# Mutating a minibinder against a Lactobacillus helix-turn-helix protein

The target is a DNA-binding helix-turn-helix protein from Lactobacillus, possibly just one domain of it.

Target sequence: MTVGELLKEYRVKQNKNQKEFSAGIVSQSYYSKVEKNIHRITADDLLLLLTHNAISVKTFFEKLEIDPHQEQVNKVNAIFEEITKANYADNSLAQIKKLRQKLLN

Starting binder: GPTVIPLEPKTFGDKIVSSVVVIDKDGKKSTLYLILAIGDAYLLLYELTANDISDEVVDELKLFGEDAQDKVLEVIKANQ

Computed backbone of the complex, before any changes:
Amino acid sequence: MTVGELLKEYRVKQNKNQKEFSAGIVSQSYYSKVEKNIHRITADDLLLLLTHNAISVKTFFEKLEIDPHQEQVNKVNAIFEEITKANYADNSLAQIKKLRQKLLN
Amino acid sequence: GPTVIPLEPKTFGDKIVSSVVVIDKDGKKSTLYLILAIGDAYLLLYELTANDISDEVVDELKLFGEDAQDKVLEVIKANQ
């Protein structure tokens, strides 16, 4: 399932047309192309669509069935392995600073 | 609605590393999302949440995002 297909699934479940779902975020013409996998969407436009339509960002990405670029993904995910073990559900300023130090090591 | 603050993305070939800070004023939460796009695929690499919407916390999330983007790109380049 592509990003465009999953966006459409959420839009249809909310009983919204493309104009309603994309209003105030991106043009309807651009959004239509994203749904059809003709045009890529930027990370910030995607996050705007999800948050303004009350869609959980985490849940959205969990539902994506991506053919992962396994080598690249595994090596990149290793960066966050130790940080994930120490990550809290709610992070104070001091905790964020500690996570930054771990990231830089 | 929530405030969405994108950081400047980092690119290498078909790979785009993006950090986005989302501020939910109603829930009083700030969240950093780190996203890797490879071609048409999108991966959420990391999510860092604070129950705090102060400028200090938001700025620290942005600094984490910048450092994380640089680190991800460094690893991608080293292992291509």

All structures and outcomes here are computed predictions, untested by experiment.

## Strand residues near the target's Val73

The first candidate is L43M, at a binder strand leucine that rests on the target's Ile66 and Val73. The predicted outcome, compared with the starting design, is a loss. Met43 meets the target's Val76 and Asn77 instead, and the binder shifts. The unbranched side chain may locate the strand less precisely.

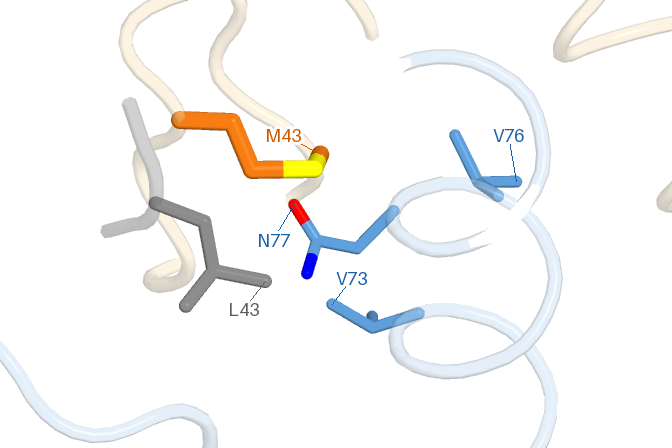
L43M near the target's Val73, Val76 and Asn77, with the old binder overlaid on the new pose (old side chain gray, new orange, target blue). The close-ups each come from a single predicted structure, whose polar contacts are dashed; the discussion ignores those that don't recur across predictions.

I38Y changes an isoleucine on the neighboring strand that touches the target's His69. According to the structural model, it increases binding. Tyr38 lies against the target's Val73, and the binder's Lys15 gains a hydrogen bond to the target's Gln70. The larger ring probably covers this helix surface better. I38Y is carried forward.

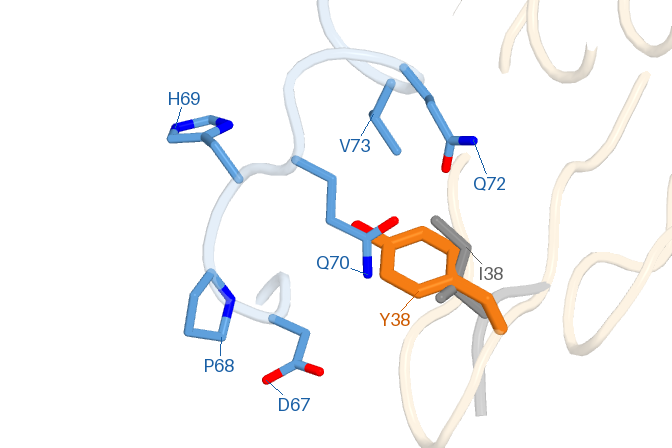
I38Y beside the target's Asp67, His69, Gln70 and Val73.

## Around the target's Asn91 and Leu93

V57L lengthens a binder helix valine that only grazes the target's Leu93 and Ile96. The mutation leaves the predicted stability of the complex about unchanged. Leu57 settles against Leu93, but hydrogen bonds elsewhere are both made and broken, perhaps canceling out. Valine stays.

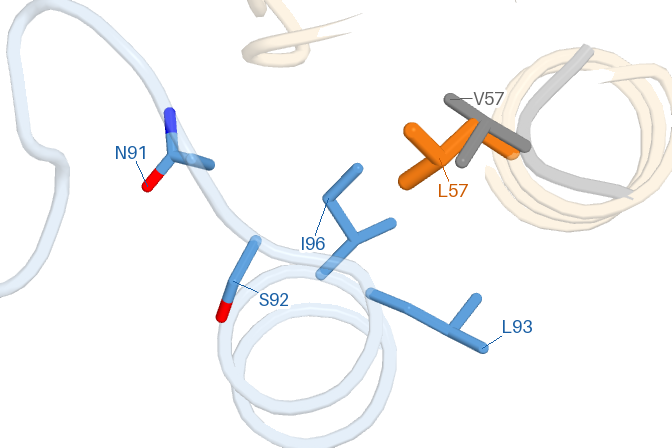
V57L near the target's Leu93 and Ile96.

T49Q replaces a strand threonine that forms backbone hydrogen bonds with the target's Asn91. This binder is predicted to bind far less avidly than the best design so far. Gln49 makes no lasting contact with the target. Glutamine offers the same backbone groups, so threonine's branched, strand-favoring shape may be what positions them.

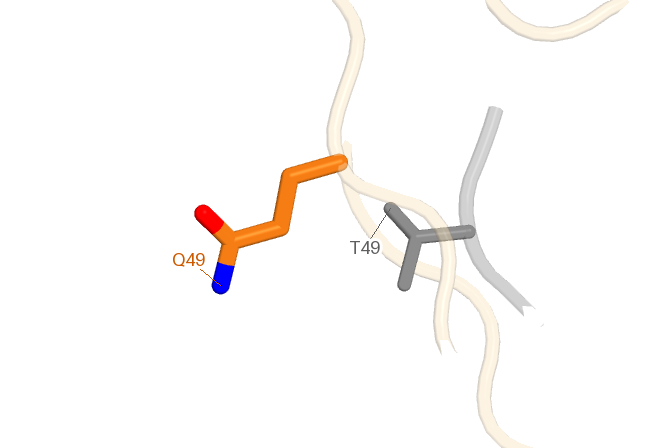
T49Q, with the old binder overlaid on the new pose and no target residue close enough to draw.

## The patch at the target's Val76 and Phe80

L45H alters a strand leucine seated on the target's Val76 and Phe80. Against the best design so far, the computed outcome is a large loss. His45 keeps Val76, reaches the target's Val73 and hydrogen-bonds to its Asn77, but leaves Phe80. A polar ring is probably poor compensation for lost hydrophobic packing.

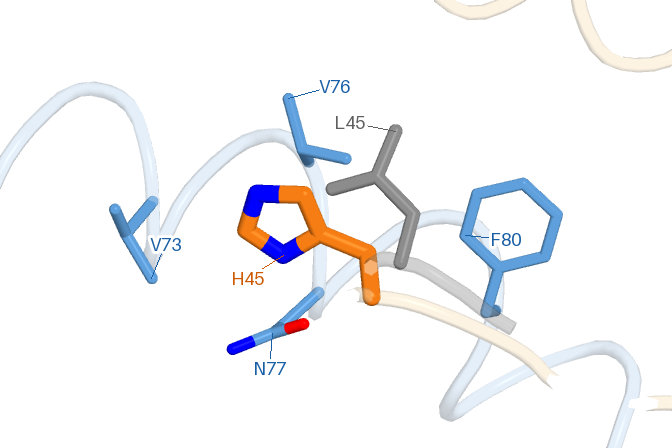
L45H among the target's Val73, Val76, Asn77 and Phe80.

L45F puts phenylalanine in place of the same leucine. In the model, binding decreases, though less than with histidine. Phe45 retains both of leucine's partners, while the binder's Val75 loses the target's Val76. Together, the two mutations suggest that the site prefers a nonpolar side chain and fits leucine better than a flat ring.

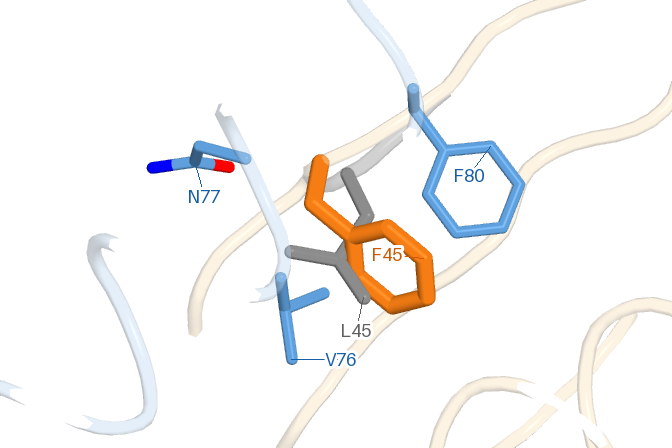
L45F near the target's Val76, Asn77 and Phe80.

L34Y changes another strand leucine touching the target's Phe80. It is predicted to destabilize the complex greatly. Tyr34 has no steady partner on the target, and the binder's Leu48 loses the target's Asn91 and Leu99. The bulkier, more polar ring may not fit where leucine sits.

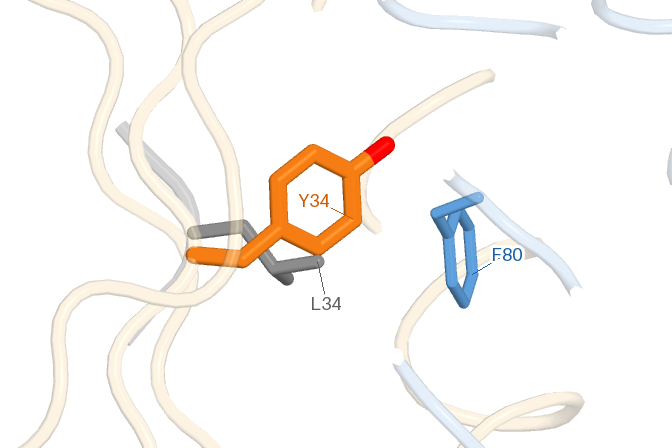
L34Y and the target's Phe80.

## Along the binder's helix

K71F replaces a lysine that lies against the target's Ile79 and Leu103. The expected binding is much weaker than for the best design so far. Phe71 touches the same two residues, yet the binder moves. Lysine's flexible carbon chain may supply the hydrophobic contact without the crowding of a rigid ring.

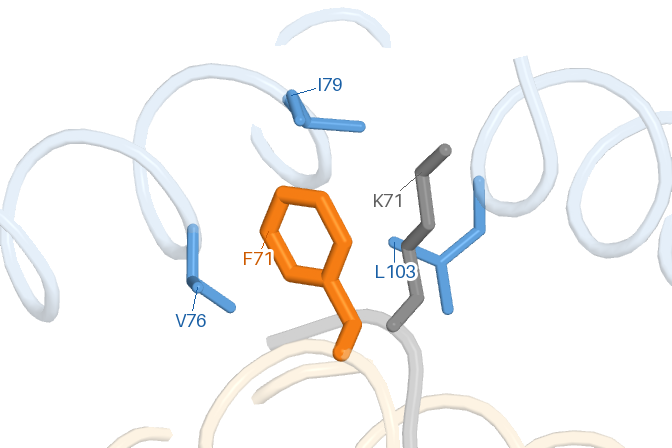
K71F near the target's Val76, Ile79 and Leu103.

V57K returns to the valine with a light hold on the target's Leu93 and Ile96. The modeled result is a large loss relative to the best design so far. Lys57 touches the target's Ser92 and Leu93 but forms no salt bridge. Since leucine is tolerated here, an unpaired charge is a plausible cause.

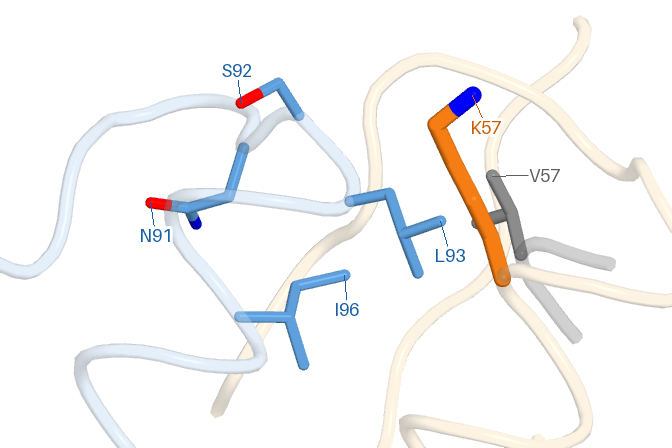
V57K beside the target's Ser92, Leu93 and Ile96.

D67T removes an aspartate that forms a salt bridge with the target's Arg100 and contacts its Leu104. The model indicates decreased binding. Thr67 hydrogen-bonds to Arg100 and rests against it and the target's Leu103 and Leu104. These added contacts apparently cannot replace the charge pair, and threonine also suits helices poorly.

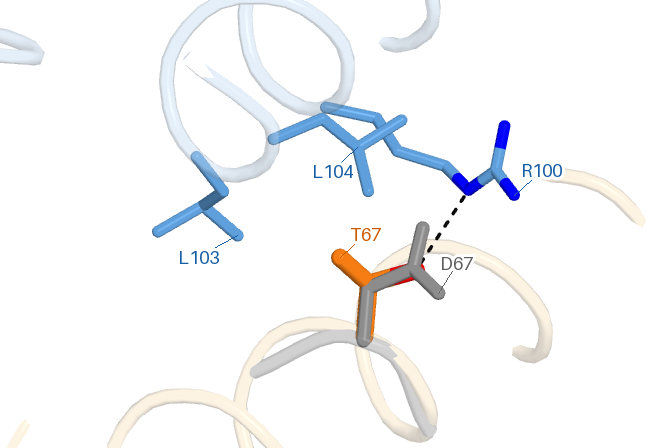
D67T with the target's Arg100, Leu103 and Leu104.

## Tyrosines on the binder's strands

Y42L replaces a tyrosine that contacts the target's Val3 and Ile41 and hydrogen-bonds to the Ile41 backbone. The complex is predicted to be strongly destabilized. Leu42 meets the target's Ala43 and Phe61 instead, and the binder repositions. Leucine lacks both the reach and the hydroxyl that probably anchor this strand.

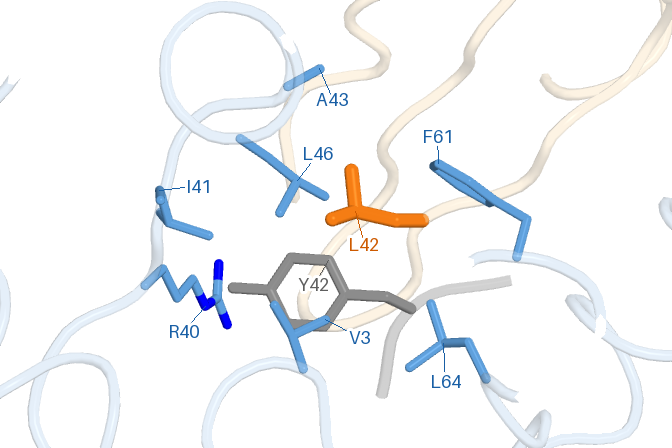
Y42L among the target's Val3, Ile41, Ala43 and Phe61.

Y33F takes the hydroxyl off a tyrosine lying on the target's Leu47 and Val57. By prediction, this binder should bind far less avidly than the best design so far. Phe33 keeps only the target's Val57, and the pose changes. Tyr33 shows no hydrogen bond to the target, so the contacts leave the size of the effect unexplained.

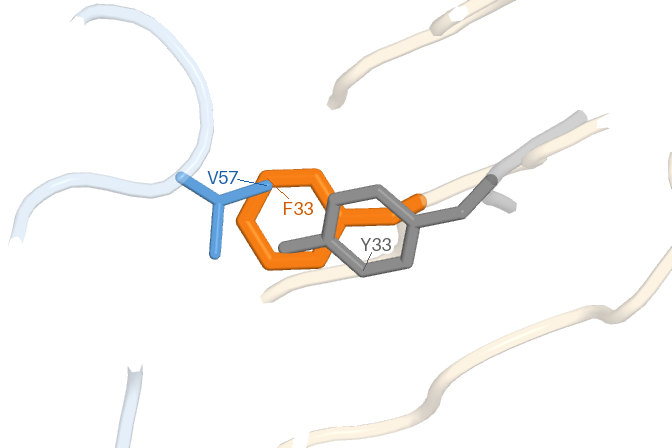
Y33F near the target's Val57, with the old binder overlaid on the new pose.

Y46M changes a tyrosine that contacts the target's Phe80, Ile83 and Asn87, hydrogen-bonding to the last. Compared with the best design so far, the predicted outcome is a gain. Met46 keeps Phe80 and Ile83 and gives up Asn87, while the binder's Glu47 gains a backbone hydrogen bond with the target's Thr84. A slimmer, flexible side chain may let the strand settle closer. Y46M is carried forward alongside I38Y.

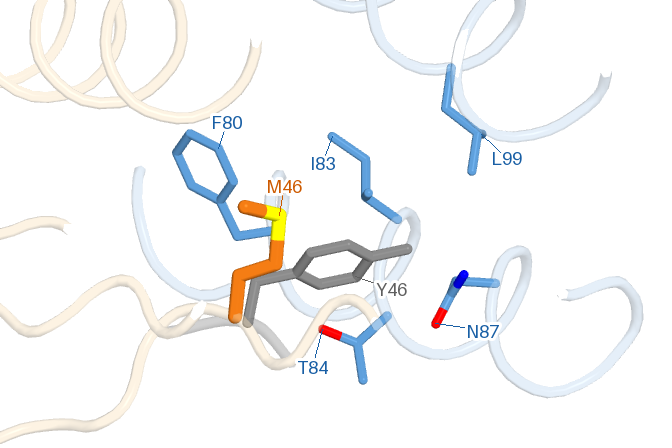
Y46M near the target's Phe80, Ile83, Thr84 and Asn87.

## Charged residues facing the target's helices and loops

E60K reverses the charge of a helix glutamate that touches the target's Leu93 and Lys97 and pairs with its Arg100. According to the model, binding falls sharply. The binder cannot be placed reliably, so its new contacts are unknown. Repulsion from Lys97 and Arg100 is a likely reason.

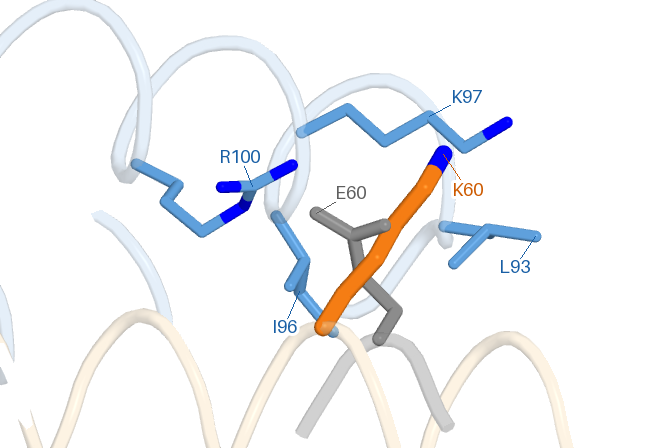
E60K overlaid on the earlier design's pose, near the target's Leu93, Lys97 and Arg100.

K15Q replaces a strand lysine that hydrogen-bonds to the target's Gln70. The computed effect is to destabilize the complex. Gln15 loses that bond and merely brushes the target's Gln72, perhaps because glutamine is too short to span the gap.

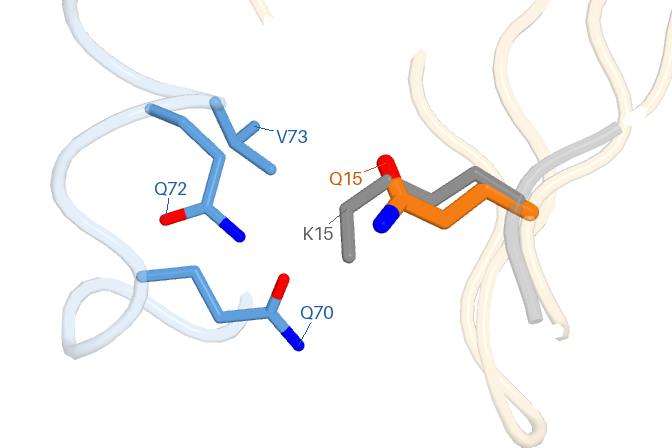
K15Q near the target's Gln70, Gln72 and Val73.

E47F changes the strand glutamate with the backbone hydrogen bond to the target's Thr84. This candidate is expected to bind much more weakly than the best design so far. Phe47 contacts the target's Lys58, the Thr84 bond disappears, and the binder's Asp40 loses its salt bridge with the target's Arg40. Accommodating the ring may pull the strand out of place.

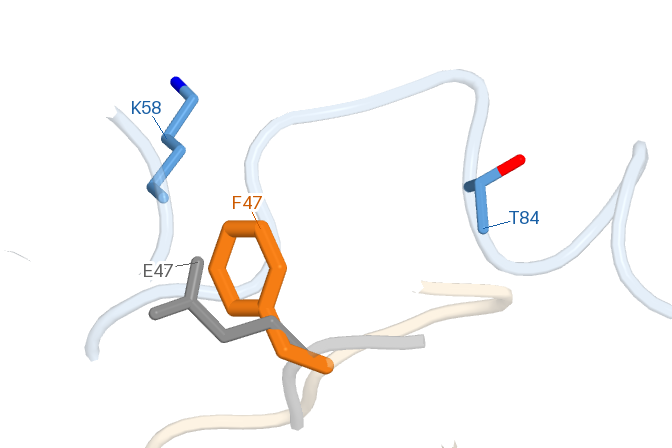
E47F with the target's Lys58 and Thr84.

## The resulting design

The best design overall is I38Y/Y46M, which is predicted to bind far better than the start and has a confidently modeled interface.

Final binder: GPTVIPLEPKTFGDKIVSSVVVIDKDGKKSTLYLILAYGDAYLLLMELTANDISDEVVDELKLFGEDAQDKVLEVIKANQ

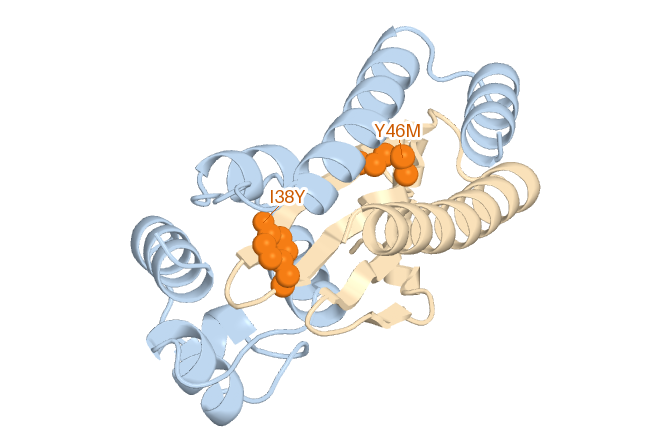
The whole final complex, with the target pale blue, the binder pale orange and the mutated side chains as orange spheres.

## What this target wants

The predictions favor aliphatic side chains around the target's Val76, Phe80 and Ile83: leucine at binder positions 34 and 45, and methionine at 46. Every ring tested at these positions fares worse. Tyrosine is preferred elsewhere, at binder position 38 over the target's Val73, at 42 beside its Val3 and Ile41, and at 33 on its Leu47 and Val57.

On the binder's helix, the model favors acidic residues at 60 and 67 to pair with the target's Arg100, and valine or leucine at 57 beside its Leu93. It also favors keeping the binder's Leu43 for packing, and Lys15, Glu47 and Thr49, which hydrogen-bond to the target through side chain or backbone.

The predictions argue against positive charge at binder positions 57 and 60, and against phenylalanine at 47 or 71. Keeping or adding contacts at a mutated residue is not enough, since several such candidates still lose predicted affinity.